User: The target is a MoaD/ThiS family protein from Chloroflexota: MEIKVYATLRPIVGAPSVHLNGASEMTVAQMLAALYEKFPDLKPELHKGREDLHPAIHILINGRDMRYIDGQQTRLSPGDEVRIFPPVGGGRR

The starting design is a 71-residue minibinder: MSLEEKLKLVEYIVNKGENIALVIVLDIFYGLKEEGYDPEKVSKESLEIIDEIDKTFDKIMKKLKELVLNQ

In silico complex, binder last:
Amino acid sequence: MEIKVYATLRPIVGAPSVHLNGASEMTVAQMLAALYEKFPDLKPELHKGREDLHPAIHILINGRDMRYIDGQQTRLSPGDEVRIFPPVGGGRR
Amino acid sequence: MSLEEKLKLVEYIVNKGENIALVIVLDIFYGLKEEGYDPEKVSKESLEIIDEIDKTFDKIMKKLKELVLNQ
Repeated sequence: MEIKVYATLRPIVGAPSVHLNGASEMTVAQMLAALYEKFPDLKPELHKGREDLHPAIHILINGRDMRYIDGQQTRLSPGDEVRIFPPVGGGRR
Repeated sequence: MSLEEKLKLVEYIVNKGENIALVIVLDIFYGLKEEGYDPEKVSKESLEIIDEIDKTFDKIMKKLKELVLNQ
């Protein structure tokens, strides 16, 4: 599956996108865990010091925000296009 | 400030500006879903605008780096 990253996430990844060889039925949570293993600096940028993902981040699956599907439990297919956007300013306090 | 420090500052500022633009566009698109628009059509249009913003900020990044390098 192809994962596009934007803005401040791009220097961390070093490219506009990441390709993950996903087994079918990988969840967004499992995708994030795999990304954090490859690019550890993604986690502090997406969490901004929180235990969970910062609530201001957007993750789009084929153009739909995961919050309107099943959140981090949303299941991903190998052909899905995932887009991850960093939080804006809200990463502090 | 060294040349490398100036280039890194340009990257930081431009990427931060892009963060703001992208989040504003995403927040607008969720408001349009409440107007009874087809979610698949709204999703496609939002992605086209997101891609255009991305290309525009890439152009801005390149131009600002060129200005720094021509010092």

Where does it sit?

Model: Two binder helices cover target strands bearing Tyr6, His58, Leu60, Arg83 and Phe85, and reach nearby loops and the target's helical Arg10. All structures and binding effects here are model predictions, so experiments might show otherwise.

User: What happens with lysine in place of the binder's Asp54?

Model: Asp54, on helix 2, rests against target Tyr6 and forms a salt bridge with target Arg10. The substitution is predicted to be deleterious, so the start remains the reference, the best design so far. No reliable pose emerges, probably because lysine turns attraction to Arg10 into repulsion.

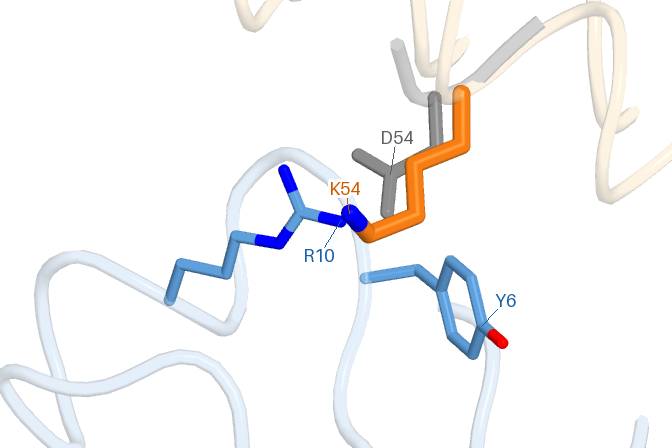
Lysine (orange) in place of Asp54 (gray), with target Tyr6 and Arg10 (blue). The close-ups each come from a single predicted structure, whose polar contacts are dashed; the text goes by what most predictions agree on, which may be fewer bonds.

User: What about phenylalanine in place of Leu26, asparagine in place of Ser43 and arginine in place of Ser46?

Model: Leu26, on helix 1, touches target His58, Leu60 and Phe85. On helix 2, Ser43 hydrogen-bonds to the target's Gly63 backbone, while Ser46 has no lasting contact. Predicted binding is improved, and this design becomes the reference. Phe26 keeps leucine's partners, Asn43 rests on Gly63, and Arg46 takes over the hydrogen bond. The ring may fill the patch better, though no substitution is isolated here.

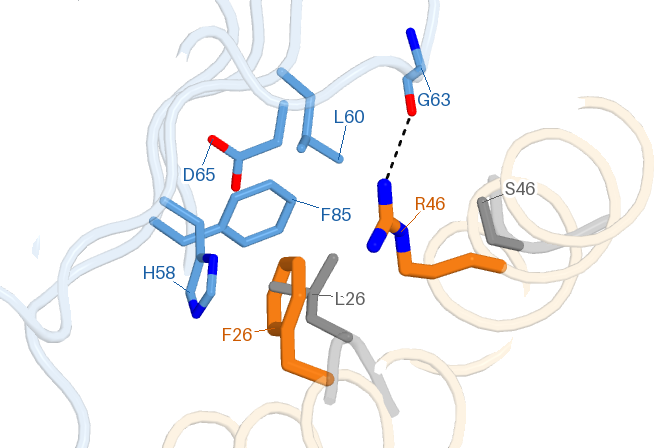
Phenylalanine in place of Leu26 and arginine in place of Ser46, with target His58, Leu60, Gly63 and Phe85.

User: Serine in place of Asn15, tryptophan in place of Leu22 and glutamine in place of Phe26?

Model: Along helix 1, Asn15 touches target Ala7 and Thr8, Leu22 meets target Phe85, and Phe26 covers the patch around target Leu60. This design is far less likely to bind, by the model, and has no dependable pose. Glutamine may sacrifice hydrophobic packing, and tryptophan may crowd Phe85.

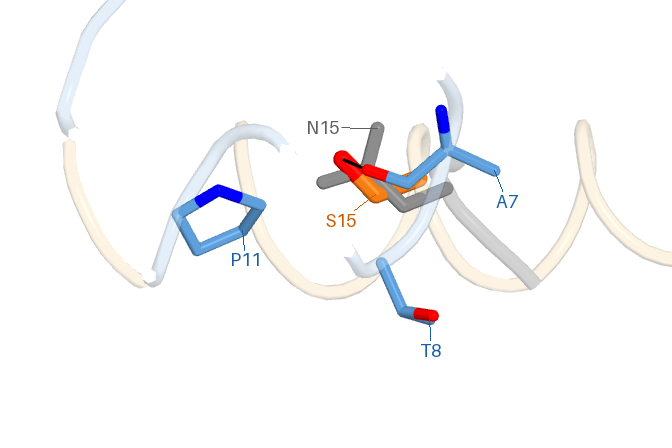
Serine in place of Asn15, with target Ala7, Thr8 and Pro11.

User: Isoleucine in place of Glu11 and histidine in place of Phe26?

Model: Glu11, on helix 1, only grazes target Pro11, whereas Phe26 lies against target His58, Leu60 and Phe85. Predicted binding is greatly reduced, and the binder's placement is uncertain. Polar histidine probably suits that largely hydrophobic patch poorly, though isoleucine could contribute.

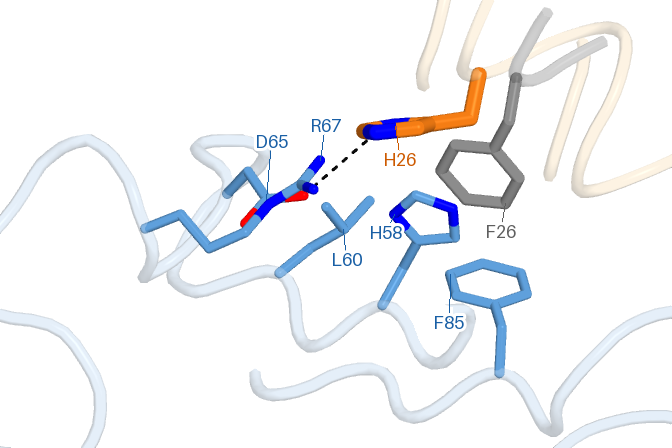
Histidine in place of Phe26, with target His58, Leu60, Asp65 and Phe85.

User: Tyrosine in place of Glu18, leucine in place of Phe26 and tryptophan in place of Asp51?

Model: Glu18, on helix 1, touches target Ala7, Phe26 covers its patch, and Asp51, on helix 2, pairs with target Arg83. The result is a much poorer predicted binder, without a trustworthy pose. Losing both the phenyl ring and a salt bridge is a plausible cause.

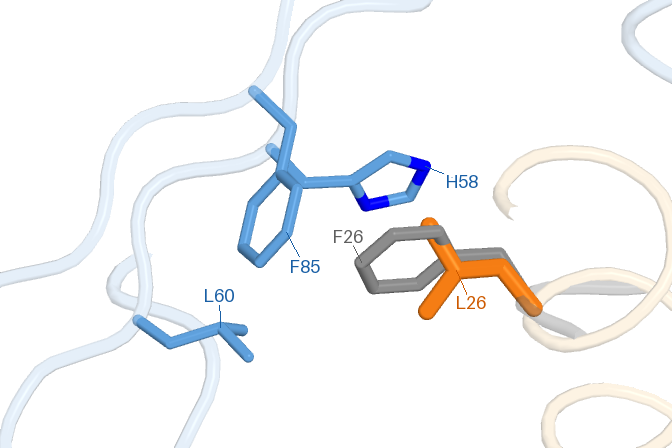
Leucine in place of Phe26, laid onto the reference pose, with target His58, Leu60 and Phe85.

User: Aspartate in place of Asn19, methionine in place of Leu47 and phenylalanine in place of Asp51?

Model: Asn19, on helix 1, hydrogen-bonds to target Thr8 and touches Val88. Leu47, on helix 2, meets target Gly63 and Arg83, the partner of Asp51. The combination is predicted to be strongly deleterious. No pose is convincing, but leaving Arg83 without its countercharge may matter.

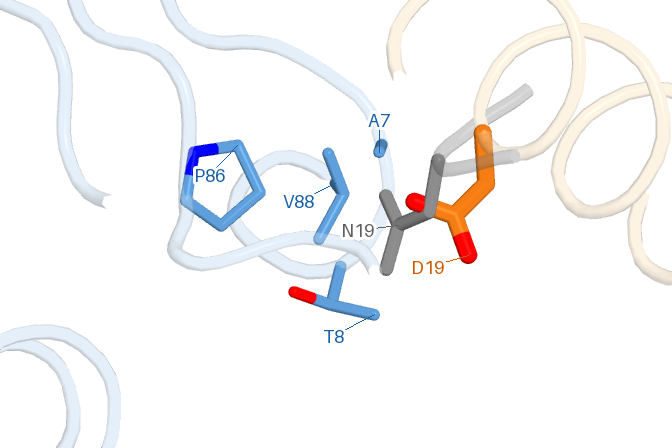
Aspartate in place of Asn19, with target Ala7, Thr8, Pro86 and Val88.

User: Glutamate in place of Arg46?

Model: Arg46 hydrogen-bonds to the target's Gly63 backbone. Predicted binding is sharply reduced, with no settled pose. Glutamate cannot donate that bond and may be repelled by nearby target Asp65.

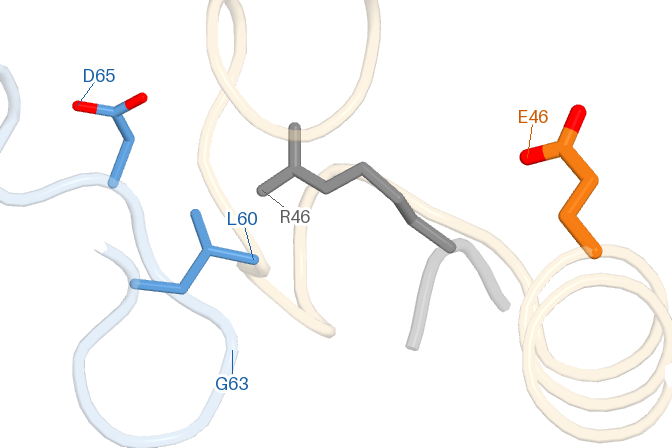
Glutamate in place of Arg46, laid onto the reference pose, with target Leu60, Gly63 and Asp65.

User: Alanine in place of Val23 and glutamine in place of Asp58?

Model: Val23, on helix 1, touches target Val88, while Asp58, on helix 2, has no stable contact in the reference. Predicted binding is greatly improved, and both substitutions enter the reference. Ala23 still meets Val88, Gln58 brushes target Arg10, and binder Leu22 gains contact with target Tyr6. A smaller side chain may let helix 1 seat better, but either substitution could be responsible.

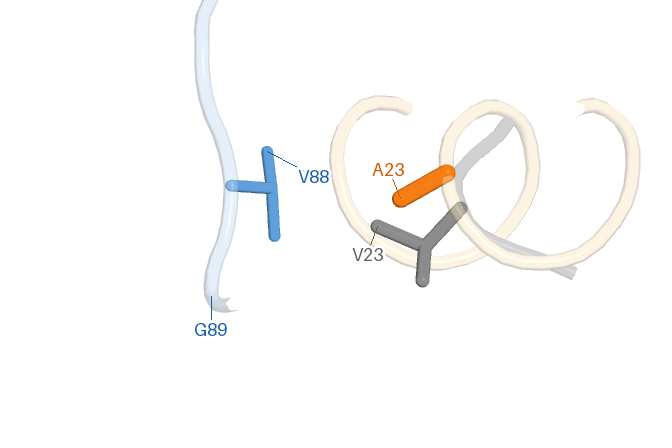
Alanine in place of Val23, with target Val88 and Gly89.

User: Alanine in place of Asn19?

Model: Asn19 now hydrogen-bonds to the backbone and side chain of target Thr8, and touches target Pro86 and Val88. The substitution is predicted to be beneficial and is carried forward. Ala19 only skims target Ala7, Pro86 and Val88, so contacts do not explain the gain. Perhaps those hydrogen bonds fail to repay the cost of burying an amide.

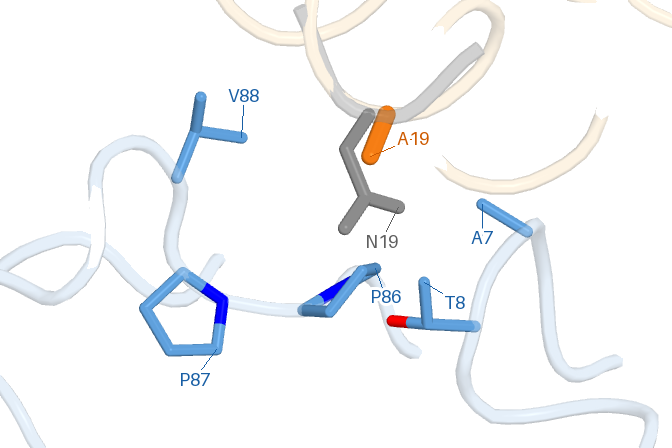
Alanine in place of Asn19, with target Ala7, Thr8, Pro86 and Val88.

User: Leucine in place of Met61 and methionine in place of Leu67?

Model: Neither helix 2 residue has a persistent target contact. Predicted binding is essentially unchanged, and the reference stays. The new side chains also lack partners, which probably explains the indifference.

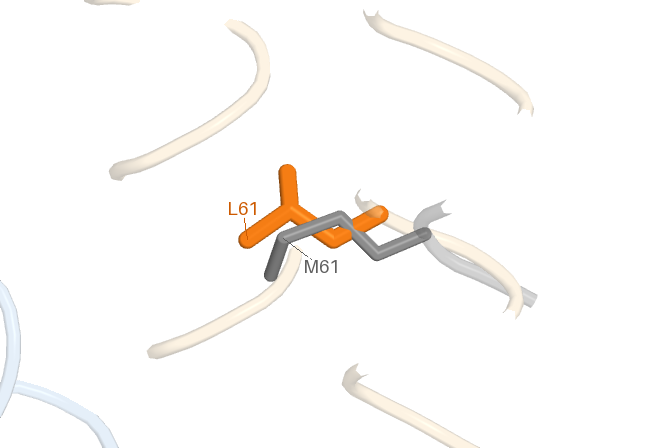
Leucine in place of Met61, with no target residue close enough to draw.

User: Alanine in place of Arg46 and glutamate in place of Asp51?

Model: Arg46 bonds to target Gly63, and Asp51 to target Arg83. This design is a poorer predicted binder. Glu51 keeps the salt bridge and adds a hydrogen bond to target Tyr6, but Ala46 has no steady partner, and binder Asn43 and Leu47 lose Gly63. Releasing that loop seems to outweigh the added bond.

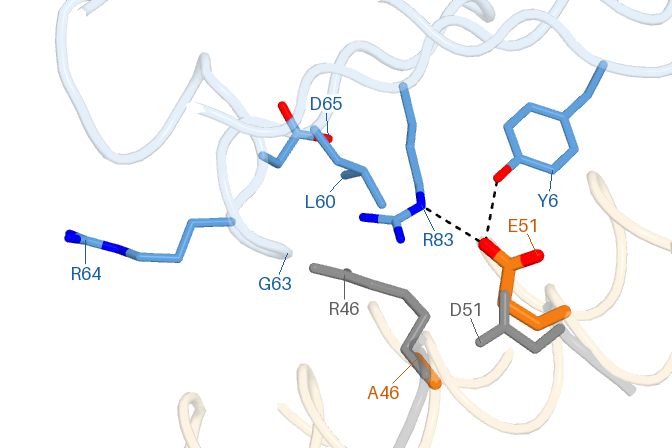
Glutamate in place of Asp51 and alanine in place of Arg46, with target Tyr6, Gly63 and Arg83.

User: Threonine in place of Ile24, leucine in place of Lys33 and valine in place of Ile53?

Model: Lys33, on helix 1, grazes target Tyr68, and the isoleucines, one on each helix, lack steady target contacts. The design is more likely to bind, by the model, and becomes the reference. Leu33 settles against Tyr68, and binder Glu18 gains a salt bridge with target Arg10. Leucine plausibly suits the aromatic ring, though the other substitutions could act indirectly.

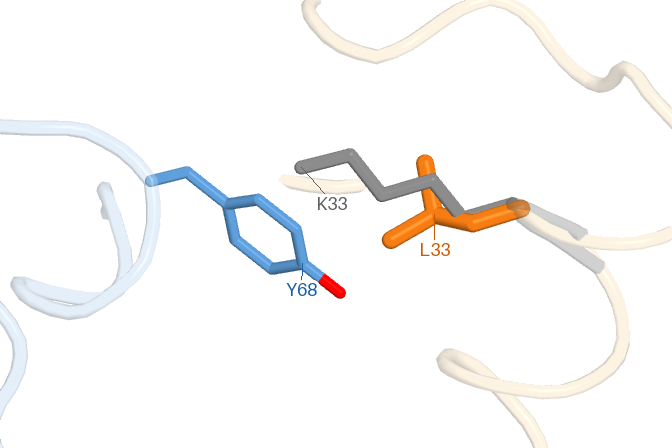
Leucine in place of Lys33, with target Tyr68.

User: Glutamate in place of Lys16, aspartate in place of Glu18 and asparagine in place of Arg46?

Model: Lys16, on helix 1, touches target Thr8, Glu18 meets target Ala7 and Arg10, and Arg46 holds target Gly63. Predicted binding is reduced. Glu16 hardly reaches Thr8, Asp18 loses the salt bridge, and Asn46 loses the hydrogen bond. The replacements may simply be too short.

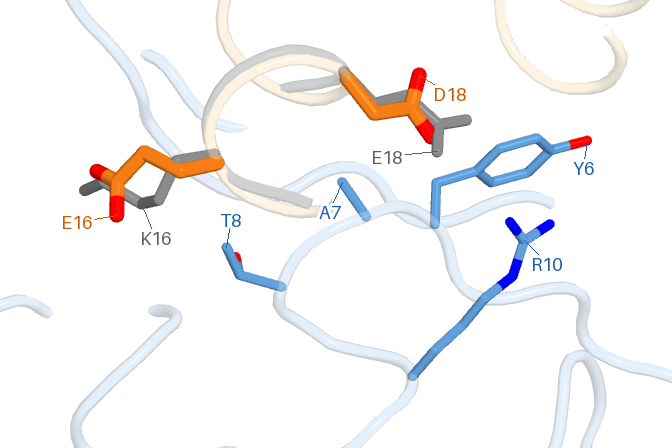
Aspartate in place of Glu18 and glutamate in place of Lys16, with target Ala7, Thr8 and Arg10.

User: Methionine in place of Glu18, histidine in place of Phe26 and asparagine in place of Arg46?

Model: The old residues engage the target's Arg10, Leu60 patch and Gly63, respectively. Together the substitutions are predicted to be highly deleterious. Met18 touches target Tyr6 and Ala7 without a salt bridge, and Asn46 barely reaches Gly63. His26 keeps target His58 and hydrogen-bonds to target Asp65, but leaves Leu60 and Phe85. The new contacts apparently cannot replace those lost.

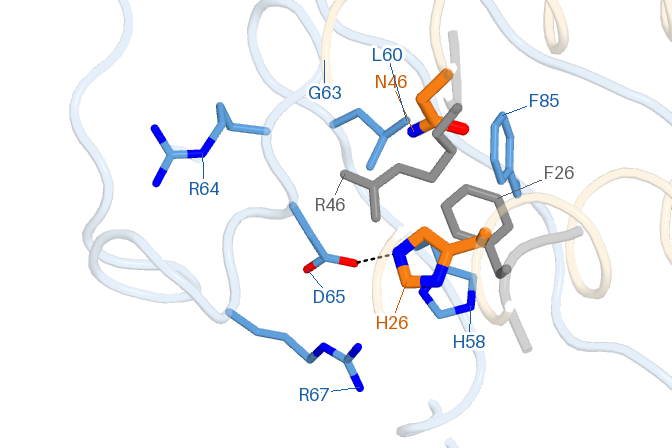
Histidine in place of Phe26 and asparagine in place of Arg46, with target His58, Leu60, Gly63, Asp65 and Phe85.

User: Valine in place of Ile13, leucine in place of Phe26 and serine in place of Asn43?

Model: Ile13, on helix 1, has no regular target partner, Phe26 covers its patch, and Asn43 touches target Gly63 and Arg64. This is a far poorer predicted binder. Leu26 keeps the ring's partners, and Ser43 hydrogen-bonds to the Gly63 backbone but loses Arg64. Contacts hardly explain so large a drop, though smaller side chains may fit less snugly.

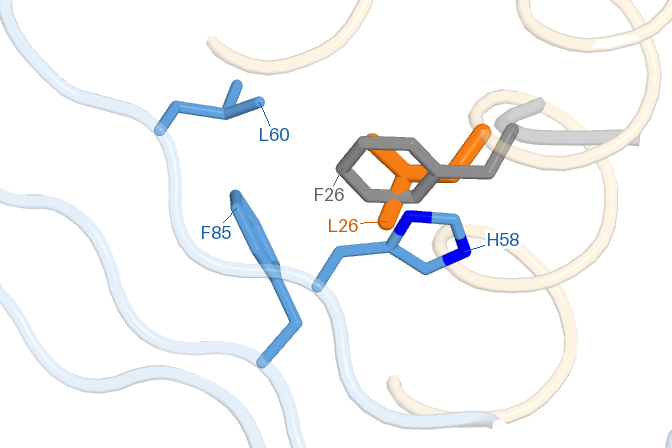
Leucine in place of Phe26, with target His58, Leu60 and Phe85.

User: Tyrosine in place of Ala23, lysine in place of Arg46 and aspartate in place of Ile50?

Model: Ala23 meets target Val88, Arg46 bonds to target Gly63, and Ile50, on helix 2, lies against target Tyr6 and Phe85. By the model, this design is much less likely to bind, and its pose is unresolved. Aspartate may bury a charge against aromatic rings, and tyrosine may crowd Val88.

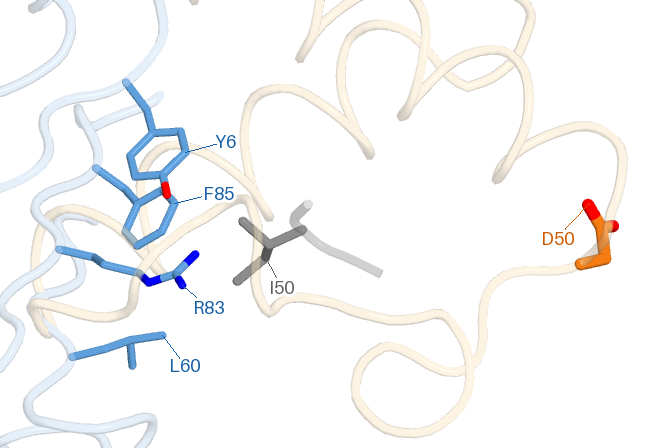
Aspartate in place of Ile50, laid onto the reference pose, with target Tyr6, Leu60, Arg83 and Phe85.

User: Which design is best overall?

Model: The reference carrying Ala19, Ala23, Thr24, Phe26, Leu33, Asn43, Arg46, Val53 and Gln58 is a far better predicted binder than the start, with a confidently modelled interface.

Its sequence is: MSLEEKLKLVEYIVNKGEAIALATVFDIFYGLLEEGYDPEKVNKERLEIIDEVDKTFQKIMKKLKELVLNQ

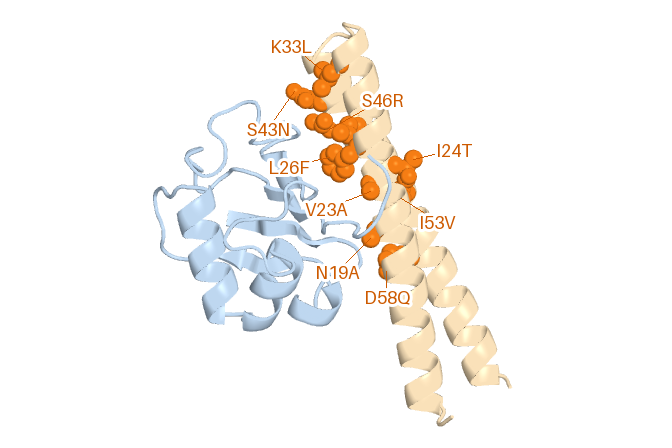
The final complex, with the target pale blue, the binder pale orange and side chains that differ from the start as orange spheres.

User: What does this target want from a binder?

Model: The predictions favor a hydrophobic center, with binder Phe26 against target His58, Leu60 and Phe85, and binder Leu22 and Ile50 against target Tyr6 and Phe85. They favor small side chains at binder positions 19 and 23, beside target Val88, and possibly leucine at 33, against target Tyr68.

Around that center, they favor binder Arg46 donating a hydrogen bond to the target's Gly63 backbone, flanked by Asn43 and Leu47. Binder acids should face target arginines: Asp51 toward Arg83, and Asp54 and Glu18 toward Arg10.

They disfavor charge reversal at binder positions 46 and 54. Less certainly, because those substitutions come in groups, they also disfavor smaller or polar residues at 26, short ones at 46, bulk at 23, charge at 50 and loss of the acid at 51.